# Nanobody substitutions at a Periweissella thioesterase interface

The target was a thioesterase family protein from Periweissella, possibly a single domain of it, and the binder was a 118-residue nanobody (VHH). All structures and binding changes described here came from a computational model judging predicted interfaces, and none was measured.

Target sequence: MIAIGTQNKLSLTVTLADTAVTFKSGSLPVLATPRLIALCEEAACQLIESTLENQQTTVGTLINVQHLAASPIGQTVTVTCTLIAHKDRKFQFAIEAIDAQQVVAQGYHERVLVDADKFMKKISDK

Starting design: QVQLVQSGGGLVQAGGSLRLSCAASVRNIILFPMGWYRQAPGKQRELVADISLTGFTKYADSGKGRFTISRDNAKNTVYLQMNRLKPEDTAVYYCHASYLLGGFAEAWGQGTQVTVSS

Predicted complex (target, then binder):
Amino acid sequence: MIAIGTQNKLSLTVTLADTAVTFKSGSLPVLATPRLIALCEEAACQLIESTLENQQTTVGTLINVQHLAASPIGQTVTVTCTLIAHKDRKFQFAIEAIDAQQVVAQGYHERVLVDADKFMKKISDK
Amino acid sequence: QVQLVQSGGGLVQAGGSLRLSCAASVRNIILFPMGWYRQAPGKQRELVADISLTGFTKYADSGKGRFTISRDNAKNTVYLQMNRLKPEDTAVYYCHASYLLGGFAEAWGQGTQVTVSS
């Protein structure tokens, strides 16, 4: 159903809550790398949402992102997520984030399709 | 392990045009920025233009308004159209790409001479 090359975009205008100082991932009031990564994952999840049946979800299994430029509070950052491969239950994405001035991040993400109930049961059992 | 193969270049009169091409030898890899650098004798290699995976372009001031970068992602190929060439554009032009294979790495083309005569 979903074609290779299909894209999704999400934007975030940076607030204090999104900053490295708040995430404890740094000391500066700039967009935290983990917050940017969460935006990337959200864009990927949305991109493939229509391929999911009831009880299905995906879990992230790899994230490899270069955070190339800082974004201060008030800056809008837009992530573009591109589906670059879909084989069996594995989805592979290219990630790029930009602002008005430059590319601020680039990278790669993988997600795997799982049955939500079966996945949670496996984690709960010992 | 990505090879970039350049074509184009050569000798041209001032005011003329050239188009440079650069293709990756590997089909199934994602090239994030692709672009062009140049190096004149006795000078440091400098950015000319690059273009991101999604088409965001950046141009050095020296070529702004005269040069146009484009890419064909299906072919993993980047192009540089150079118009209104000046003698100061004379340099060796290098294709560059960043890619992800386990980790981020870079690849450089072999270089191509551009000579602009007055």

Residues are numbered sequentially along each chain, without an antibody numbering scheme.

The starting design sat mostly against the target's β-strands and used all three CDR loops. In CDR1, Ile30 rested on target Ile84, and Phe32 lay over target Gln106 and Gly107. In CDR2, Ser52, Thr54 and the backbone of Leu53 hydrogen-bonded to target Glu96. Thr54 also met target Thr80, and Phe56 leaned on target Ile98, Gln101 and Gln102. In CDR3, Leu100 contacted target Asn64 and Tyr108, while Phe104 covered target Gln66, Gln106 and Gly107.

Each trial made one substitution in the running best, which was initially the starting design.

## Trial 1: Phe104Leu

Phe104 in CDR3 lay across target Gln66, Gln106 and Gly107. When Phe104Leu was introduced into the running best, predicted binding declined sharply. The variant could not be placed reliably on the target and was dropped. Glycine has no side chain and leaves a flat stretch of strand exposed, which an aromatic ring probably covers better than a branched leucine.

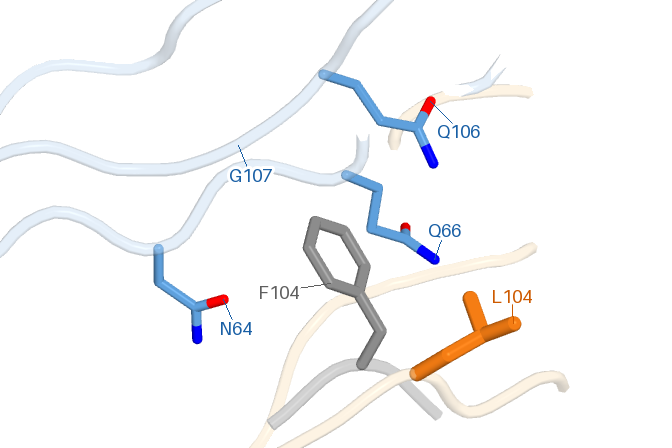
Phe104Leu beside target Asn64, Gln66, Gln106 and Gly107, with the old side chain in gray, the new one in orange and target residues in blue. Throughout, dashed lines are the polar contacts of just the one model drawn; the description keeps to bonds found in a majority of the models.

## Trial 2: Leu53Asn

Leu53 in CDR2 hydrogen-bonded to target Glu96 through its backbone. Binding was evaluated for Leu53Asn, which was predicted to hurt it badly. No trustworthy bound arrangement emerged, and the starting design stayed. Asparagine has the same backbone groups, so the original bond does not explain the loss. Leucine's nonpolar bulk may have helped seat the loop.

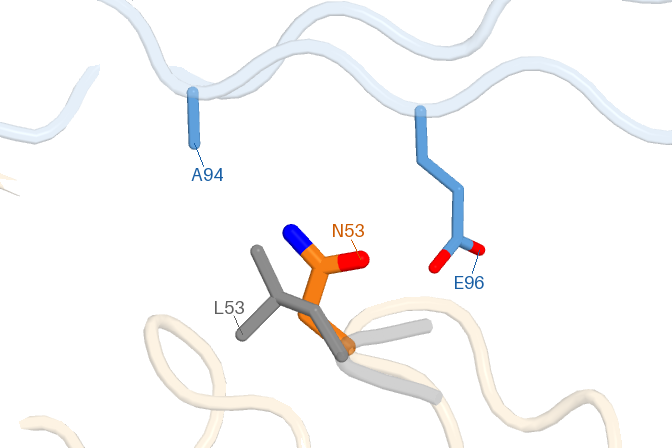
Leu53Asn with target Ala94 and Glu96.

## Trial 3: Phe32Tyr

Phe32 in CDR1 rested against target Gln106 and Gly107. Computed binding with Phe32Tyr worsened greatly. The position of this variant on the target was uncertain, and it was set aside. Tyrosine adds only a hydroxyl, but near the target's strands that group may have been difficult to accommodate or costly to remove from water.

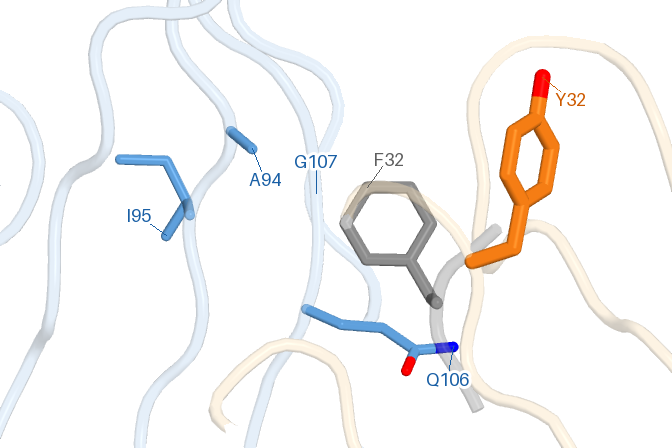
Phe32Tyr laid onto the earlier design's pose, with target Ala94, Ile95, Gln106 and Gly107.

## Trial 4: Ile29Ala

Ile29 in CDR1 had no consistent contact with the target. With Ile29Ala, affinity was predicted to increase, and the variant became the running best.

Ala29 made no consistent contact either, but other binder residues shifted. Ile30 gained target Tyr108, Phe104 traded target Gln106 for Asn64, and Leu100 lost target Asn64. The benefit therefore seemed indirect: a smaller side chain may have let CDR1 settle differently and bring Ile30 against an aromatic surface.

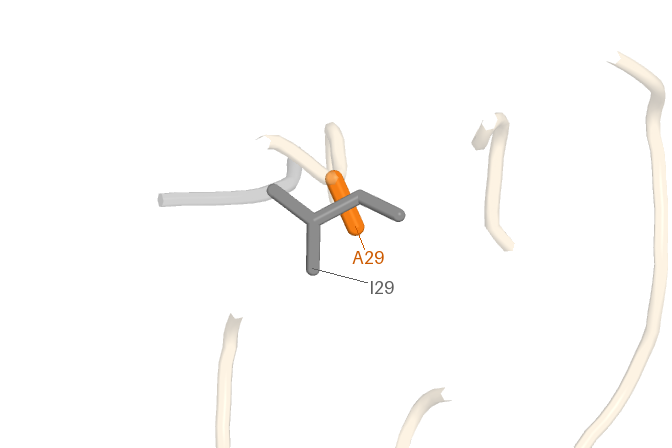
Ile29Ala, with no target residue close enough to be drawn.

## Trial 5: Phe104Gly

Phe104 now contacted target Asn64, Gln66 and Gly107. In the Phe104Gly variant, the binder's modelled hold on the target was much weaker. No dependable complex was obtained, and phenylalanine was retained. Glycine removes the whole ring and makes a loop more flexible, so it probably left this patch uncovered and CDR3 less ordered.

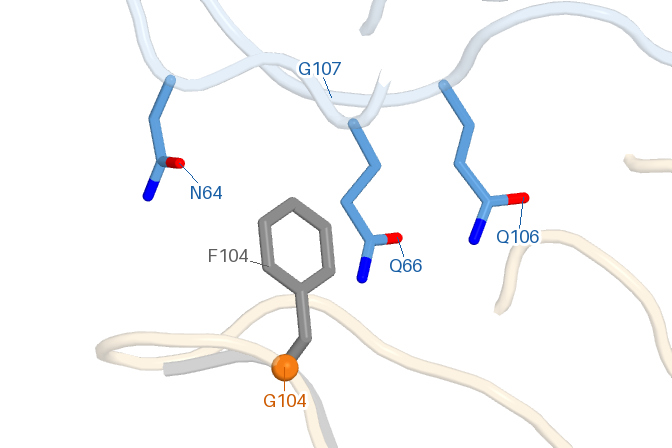
Phe104Gly with target Asn64, Gln66, Gln106 and Gly107.

## Trial 6: Gly102Ser

Gly102 in CDR3 only grazed target Asn64. When Gly102Ser was introduced into the running best, predicted binding held about steady. Ser102 found no lasting partner on the target and was not carried forward. This position apparently lay at the margin of the interface, where a small polar side chain made little difference.

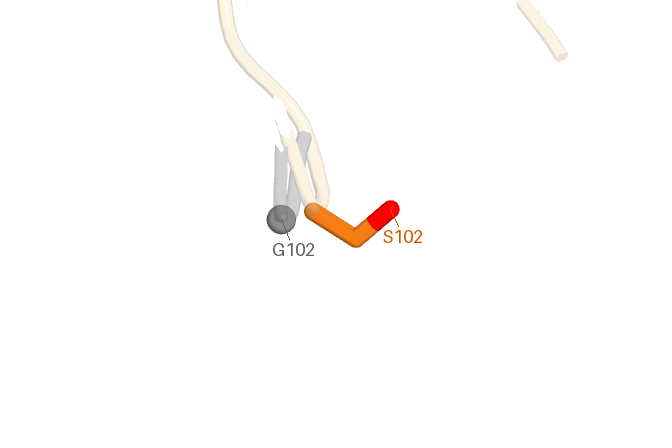
Gly102Ser, with no target residue near enough to appear.

## Trial 7: Thr54Arg

Thr54 in CDR2 sat against target Thr80 and Glu96 and hydrogen-bonded to the latter. Binding was evaluated for Thr54Arg, which hurt it severely in the model. The variant had no well-defined placement and was discarded.

Arginine can pair with glutamate, but opposite charges also need suitable geometry. Threonine offered a hydroxyl at short range, and the long arginine side chain probably could not fit the same space.

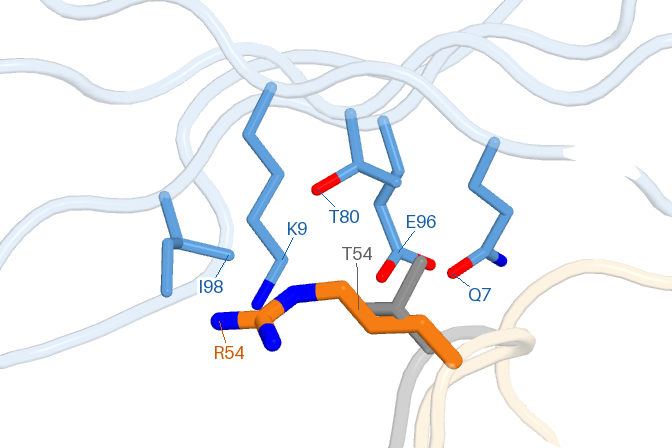
Thr54Arg with target Gln7, Lys9, Thr80, Glu96 and Ile98.

## Trial 8: Phe32Tyr

Phe32 still lay over target Gln106 and Gly107, now in a binder carrying Ala29. Predicted binding with Phe32Tyr worsened, though by less than in trial 3, and the running best was unchanged.

Tyr32 kept the old contacts and added a hydrogen bond to the backbone of target Gly107. Meanwhile, binder Phe104 lost Gly107 and picked up target Gln106. The two rings shared this patch, so the hydroxyl may have gained its bond at the cost of displacing Phe104.

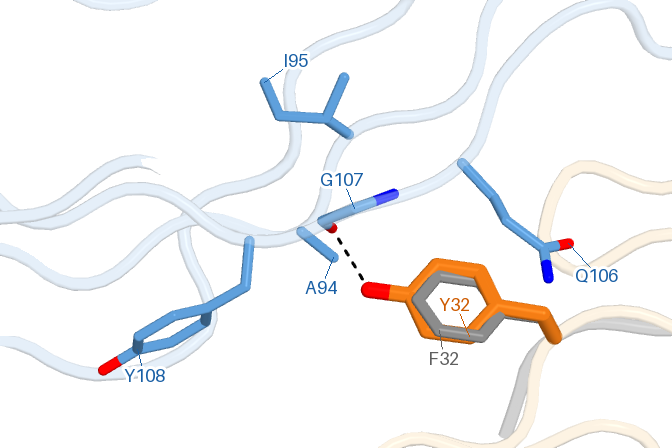
Phe32Tyr with target Ala94, Ile95, Gln106, Gly107 and Tyr108.

## Trial 9: Phe104Leu

In the Ala29 background, Phe104 covered target Asn64, Gln66 and Gly107. With Phe104Leu, affinity was expected to decrease steeply. Once more the leucine variant could not be positioned with confidence, and it was dropped. The shift in contacts after Ile29Ala had apparently not made the ring any more dispensable.

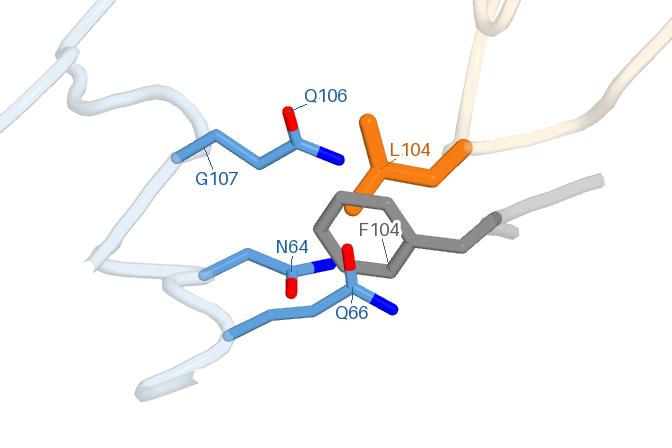
Phe104Leu in the Ala29 background, with target Asn64, Gln66, Gln106 and Gly107.

## Trial 10: Pro33Asn

Pro33 in CDR1 made only glancing contact with target Gln106. In the Pro33Asn variant, the binder's predicted hold on the target was much stronger, and Ile29Ala/Pro33Asn became the running best.

Asn33 hydrogen-bonded to target Gln106, and binder Phe56 extended its contacts to target Ala100 and Val103. Asparagine's short amide can both donate and accept hydrogen bonds, which suits a glutamine partner in a way proline's ring cannot. That pairing probably drove the gain, perhaps helped by the closer fit of Phe56.

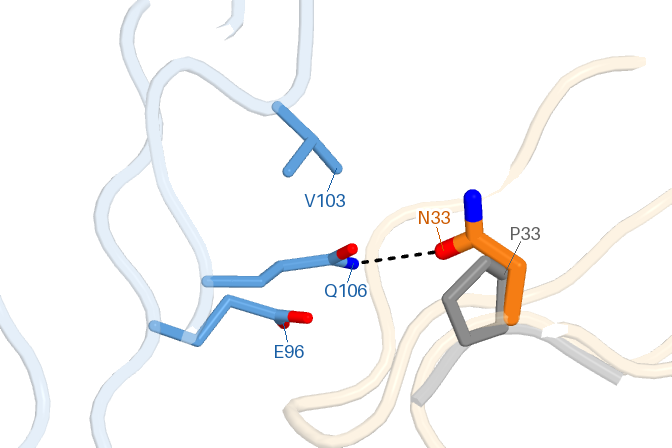
Pro33Asn with target Glu96, Val103 and Gln106.

## Trial 11: Ile30Met

Ile30 in CDR1 occupied a largely nonpolar patch formed by target Ile84, Ala94 and Tyr108. When Ile30Met was introduced into the running best, computed binding declined, so isoleucine stayed.

Met30 kept target Ala94 and Tyr108 but lost Ile84, and binder Phe56 lost target Ala100. Methionine is hydrophobic too, but it is unbranched and flexible. Isoleucine's compact, branched shape seemed better able to span the whole patch.

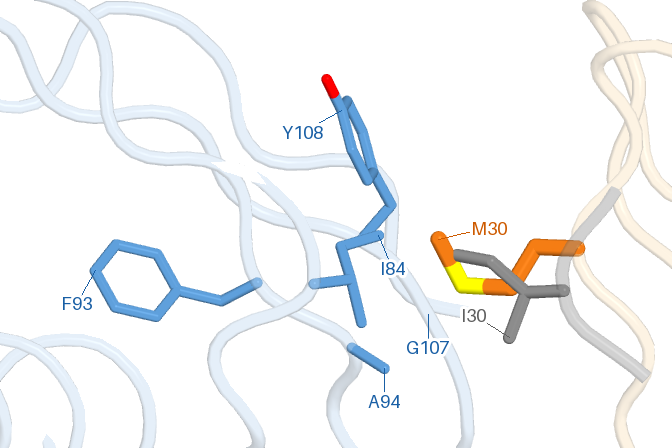
Ile30Met with target Ile84, Phe93, Ala94, Gly107 and Tyr108.

## Trial 12: Leu53Val

Leu53 still bonded to target Glu96 through its backbone. Binding was evaluated for Leu53Val, which was predicted to hurt it, and the substitution was not kept.

Val53 touched target Glu96 without the hydrogen bond, and binder Ile30 lost target Ala94. Valine branches close to the backbone and may have shifted the loop out of bonding position. Together with Leu53Asn, this suggested that leucine's shape and nonpolar character both mattered.

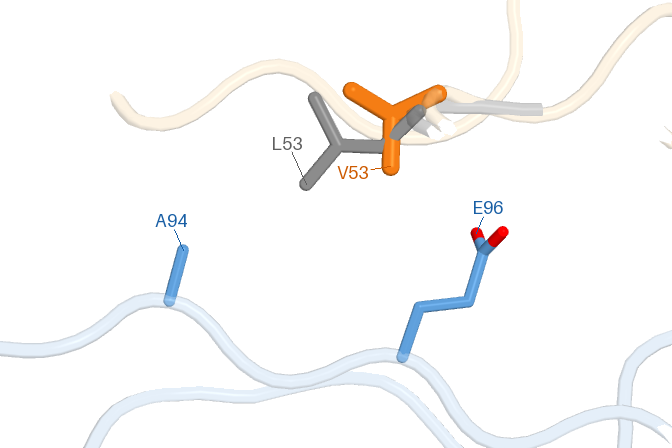
Leu53Val with target Ala94 and Glu96.

## Trial 13: Asn33Tyr

Asn33 in CDR1 hydrogen-bonded to target Gln106. Modelled binding with Asn33Tyr worsened markedly, and asparagine was retained.

Tyr33 leaned on target Val103 and made no bond to Gln106. Its hydroxyl, at the far end of a rigid ring, probably overshot the glutamine. Both proline and tyrosine lacked this bond and fared much worse than asparagine, supporting the value of a short polar side chain here.

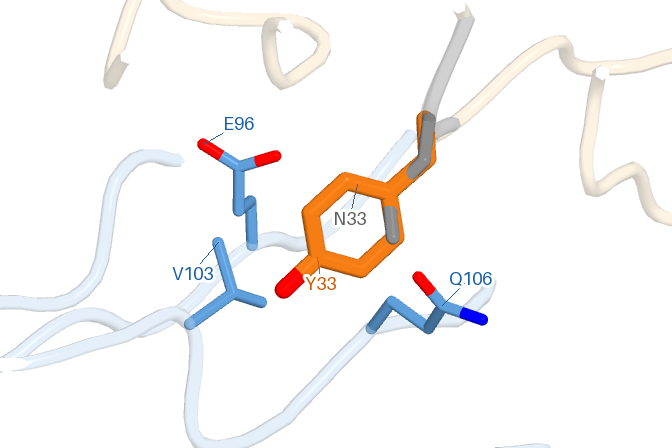
Asn33Tyr with target Glu96, Val103 and Gln106.

## Trial 14: Phe104Leu

With Ala29 and Asn33 both in place, Phe104 contacted target Asn64, Gln66 and Gly107. Under Phe104Leu, affinity was predicted to decrease substantially, leaving the running best as it was.

This time the variant could be placed, but Leu104 merely brushed target Gln66 and no longer covered Asn64 or Gly107. That supported the inference that leucine lacked the breadth and reach of the ring.

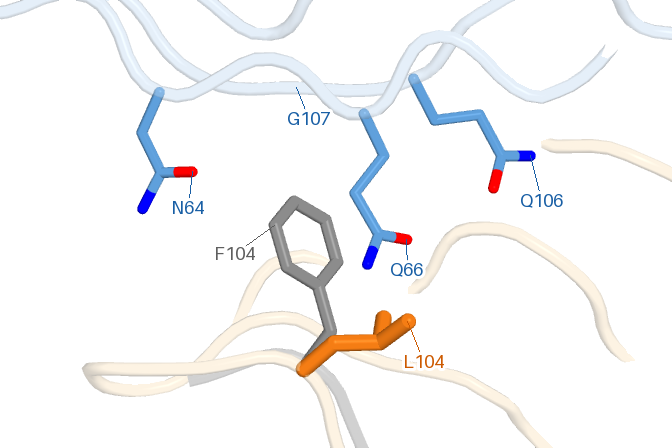
Phe104Leu in the Ala29/Asn33 background, with target Asn64, Gln66, Gln106 and Gly107.

## Trial 15: Phe32Ile

Phe32 continued to cover target Gln106 and Gly107. In the Phe32Ile variant, the binder's computed hold on the target was far weaker, and the variant was dropped.

Ile32 kept target Gln106 but lost Gly107, which binder Leu100 now touched. The disturbance reached every CDR: Ile30 lost target Ala94, Phe56 lost target Ala100, and Phe104 lost target Asn64. A flat ring at position 32 may have set how the whole binder lay against the strands.

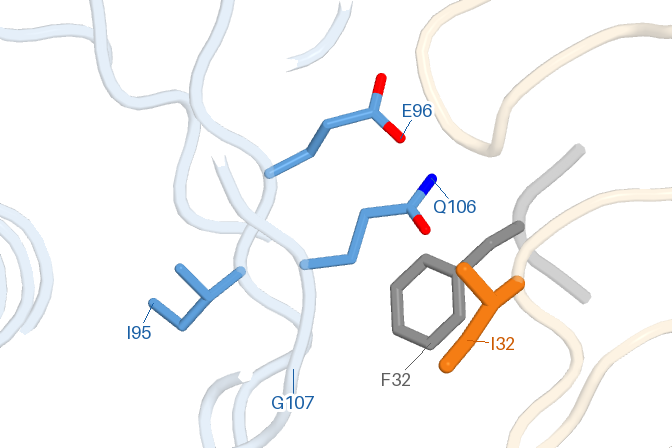
Phe32Ile with target Ile95, Glu96, Gln106 and Gly107.

## Trial 16: Ile30Tyr

Ile30 spanned target Ile84, Ala94 and Tyr108. When Ile30Tyr was introduced into the running best, predicted binding declined steeply, and isoleucine again stayed.

Tyr30 retained target Ile84 and Ala94 but lost Tyr108. The binder's Gly102 backbone gained a hydrogen bond to target Asn64, and Phe104 gained target Gln106, yet these did not compensate. Like methionine, tyrosine covered only part of the patch, and its bulk may also have shifted the binder.

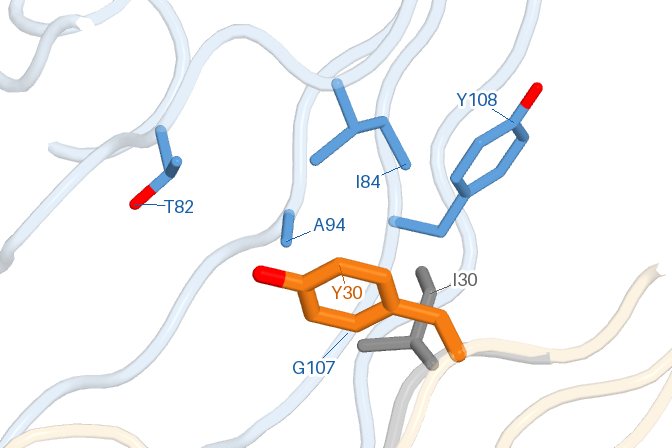
Ile30Tyr with target Thr82, Ile84, Ala94, Gly107 and Tyr108.

## Trial 17: Phe32Val

The ring of Phe32 lay against target Gln106 and Gly107. Binding was evaluated for Phe32Val, which hurt it greatly in the model. No reliable bound arrangement was found, and the variant was discarded. Valine is smaller even than isoleucine and probably left the surface over target Gly107 unfilled.

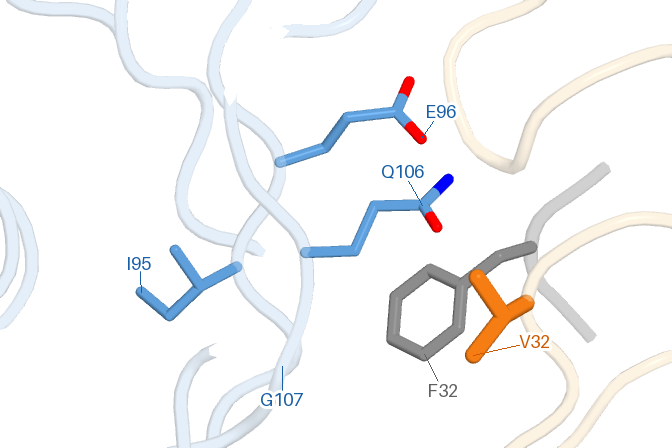
Phe32Val with target Ile95, Glu96, Gln106 and Gly107.

## The final design

The best design overall was Ile29Ala/Pro33Asn. It was predicted to bind far better than the starting design, and its interface was modelled with confidence.

Final sequence: QVQLVQSGGGLVQAGGSLRLSCAASVRNAILFNMGWYRQAPGKQRELVADISLTGFTKYADSGKGRFTISRDNAKNTVYLQMNRLKPEDTAVYYCHASYLLGGFAEAWGQGTQVTVSS

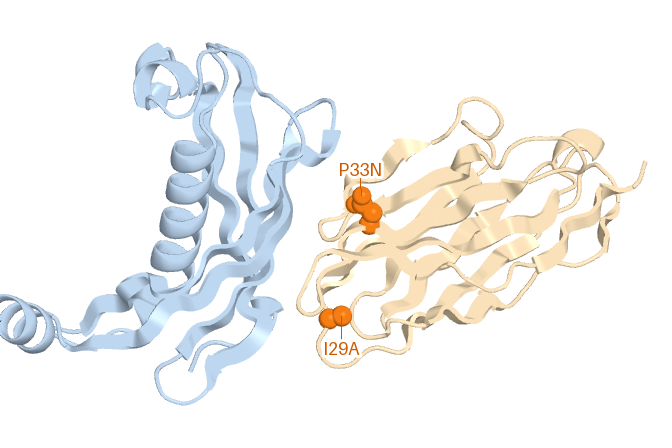
The whole final complex, with the target in pale blue, the binder in pale orange and the side chains changed by Ile29Ala/Pro33Asn as orange spheres.

## What this target wants from a binder

The predictions favored phenylalanine at binder positions 32 and 104, covering target Gly107 and the amide side chains around it. Smaller aliphatic residues did poorly at both, as did glycine at 104. Tyrosine at 32 was disfavored even when it added a hydrogen bond. Position 30 was best served by isoleucine, which spanned target Ile84, Ala94 and Tyr108 where methionine and tyrosine did not.

For polar contacts, the predictions favored short side chains with the right reach. Asn33 paired with target Gln106, while Ser52, Thr54 and the Leu53 backbone gathered around target Glu96. They argued against proline or tyrosine at 33, asparagine or valine at 53, and arginine at 54 despite its complementary charge.

Binder Phe56, against target Ile98 and Ala100 through Val103, and Leu100, against target Tyr108, completed the modelled interface, although neither they nor Ser52 were varied. At the margins, position 102 tolerated serine, and the predictions favored alanine over isoleucine at position 29, probably because it let the neighboring residues fit better.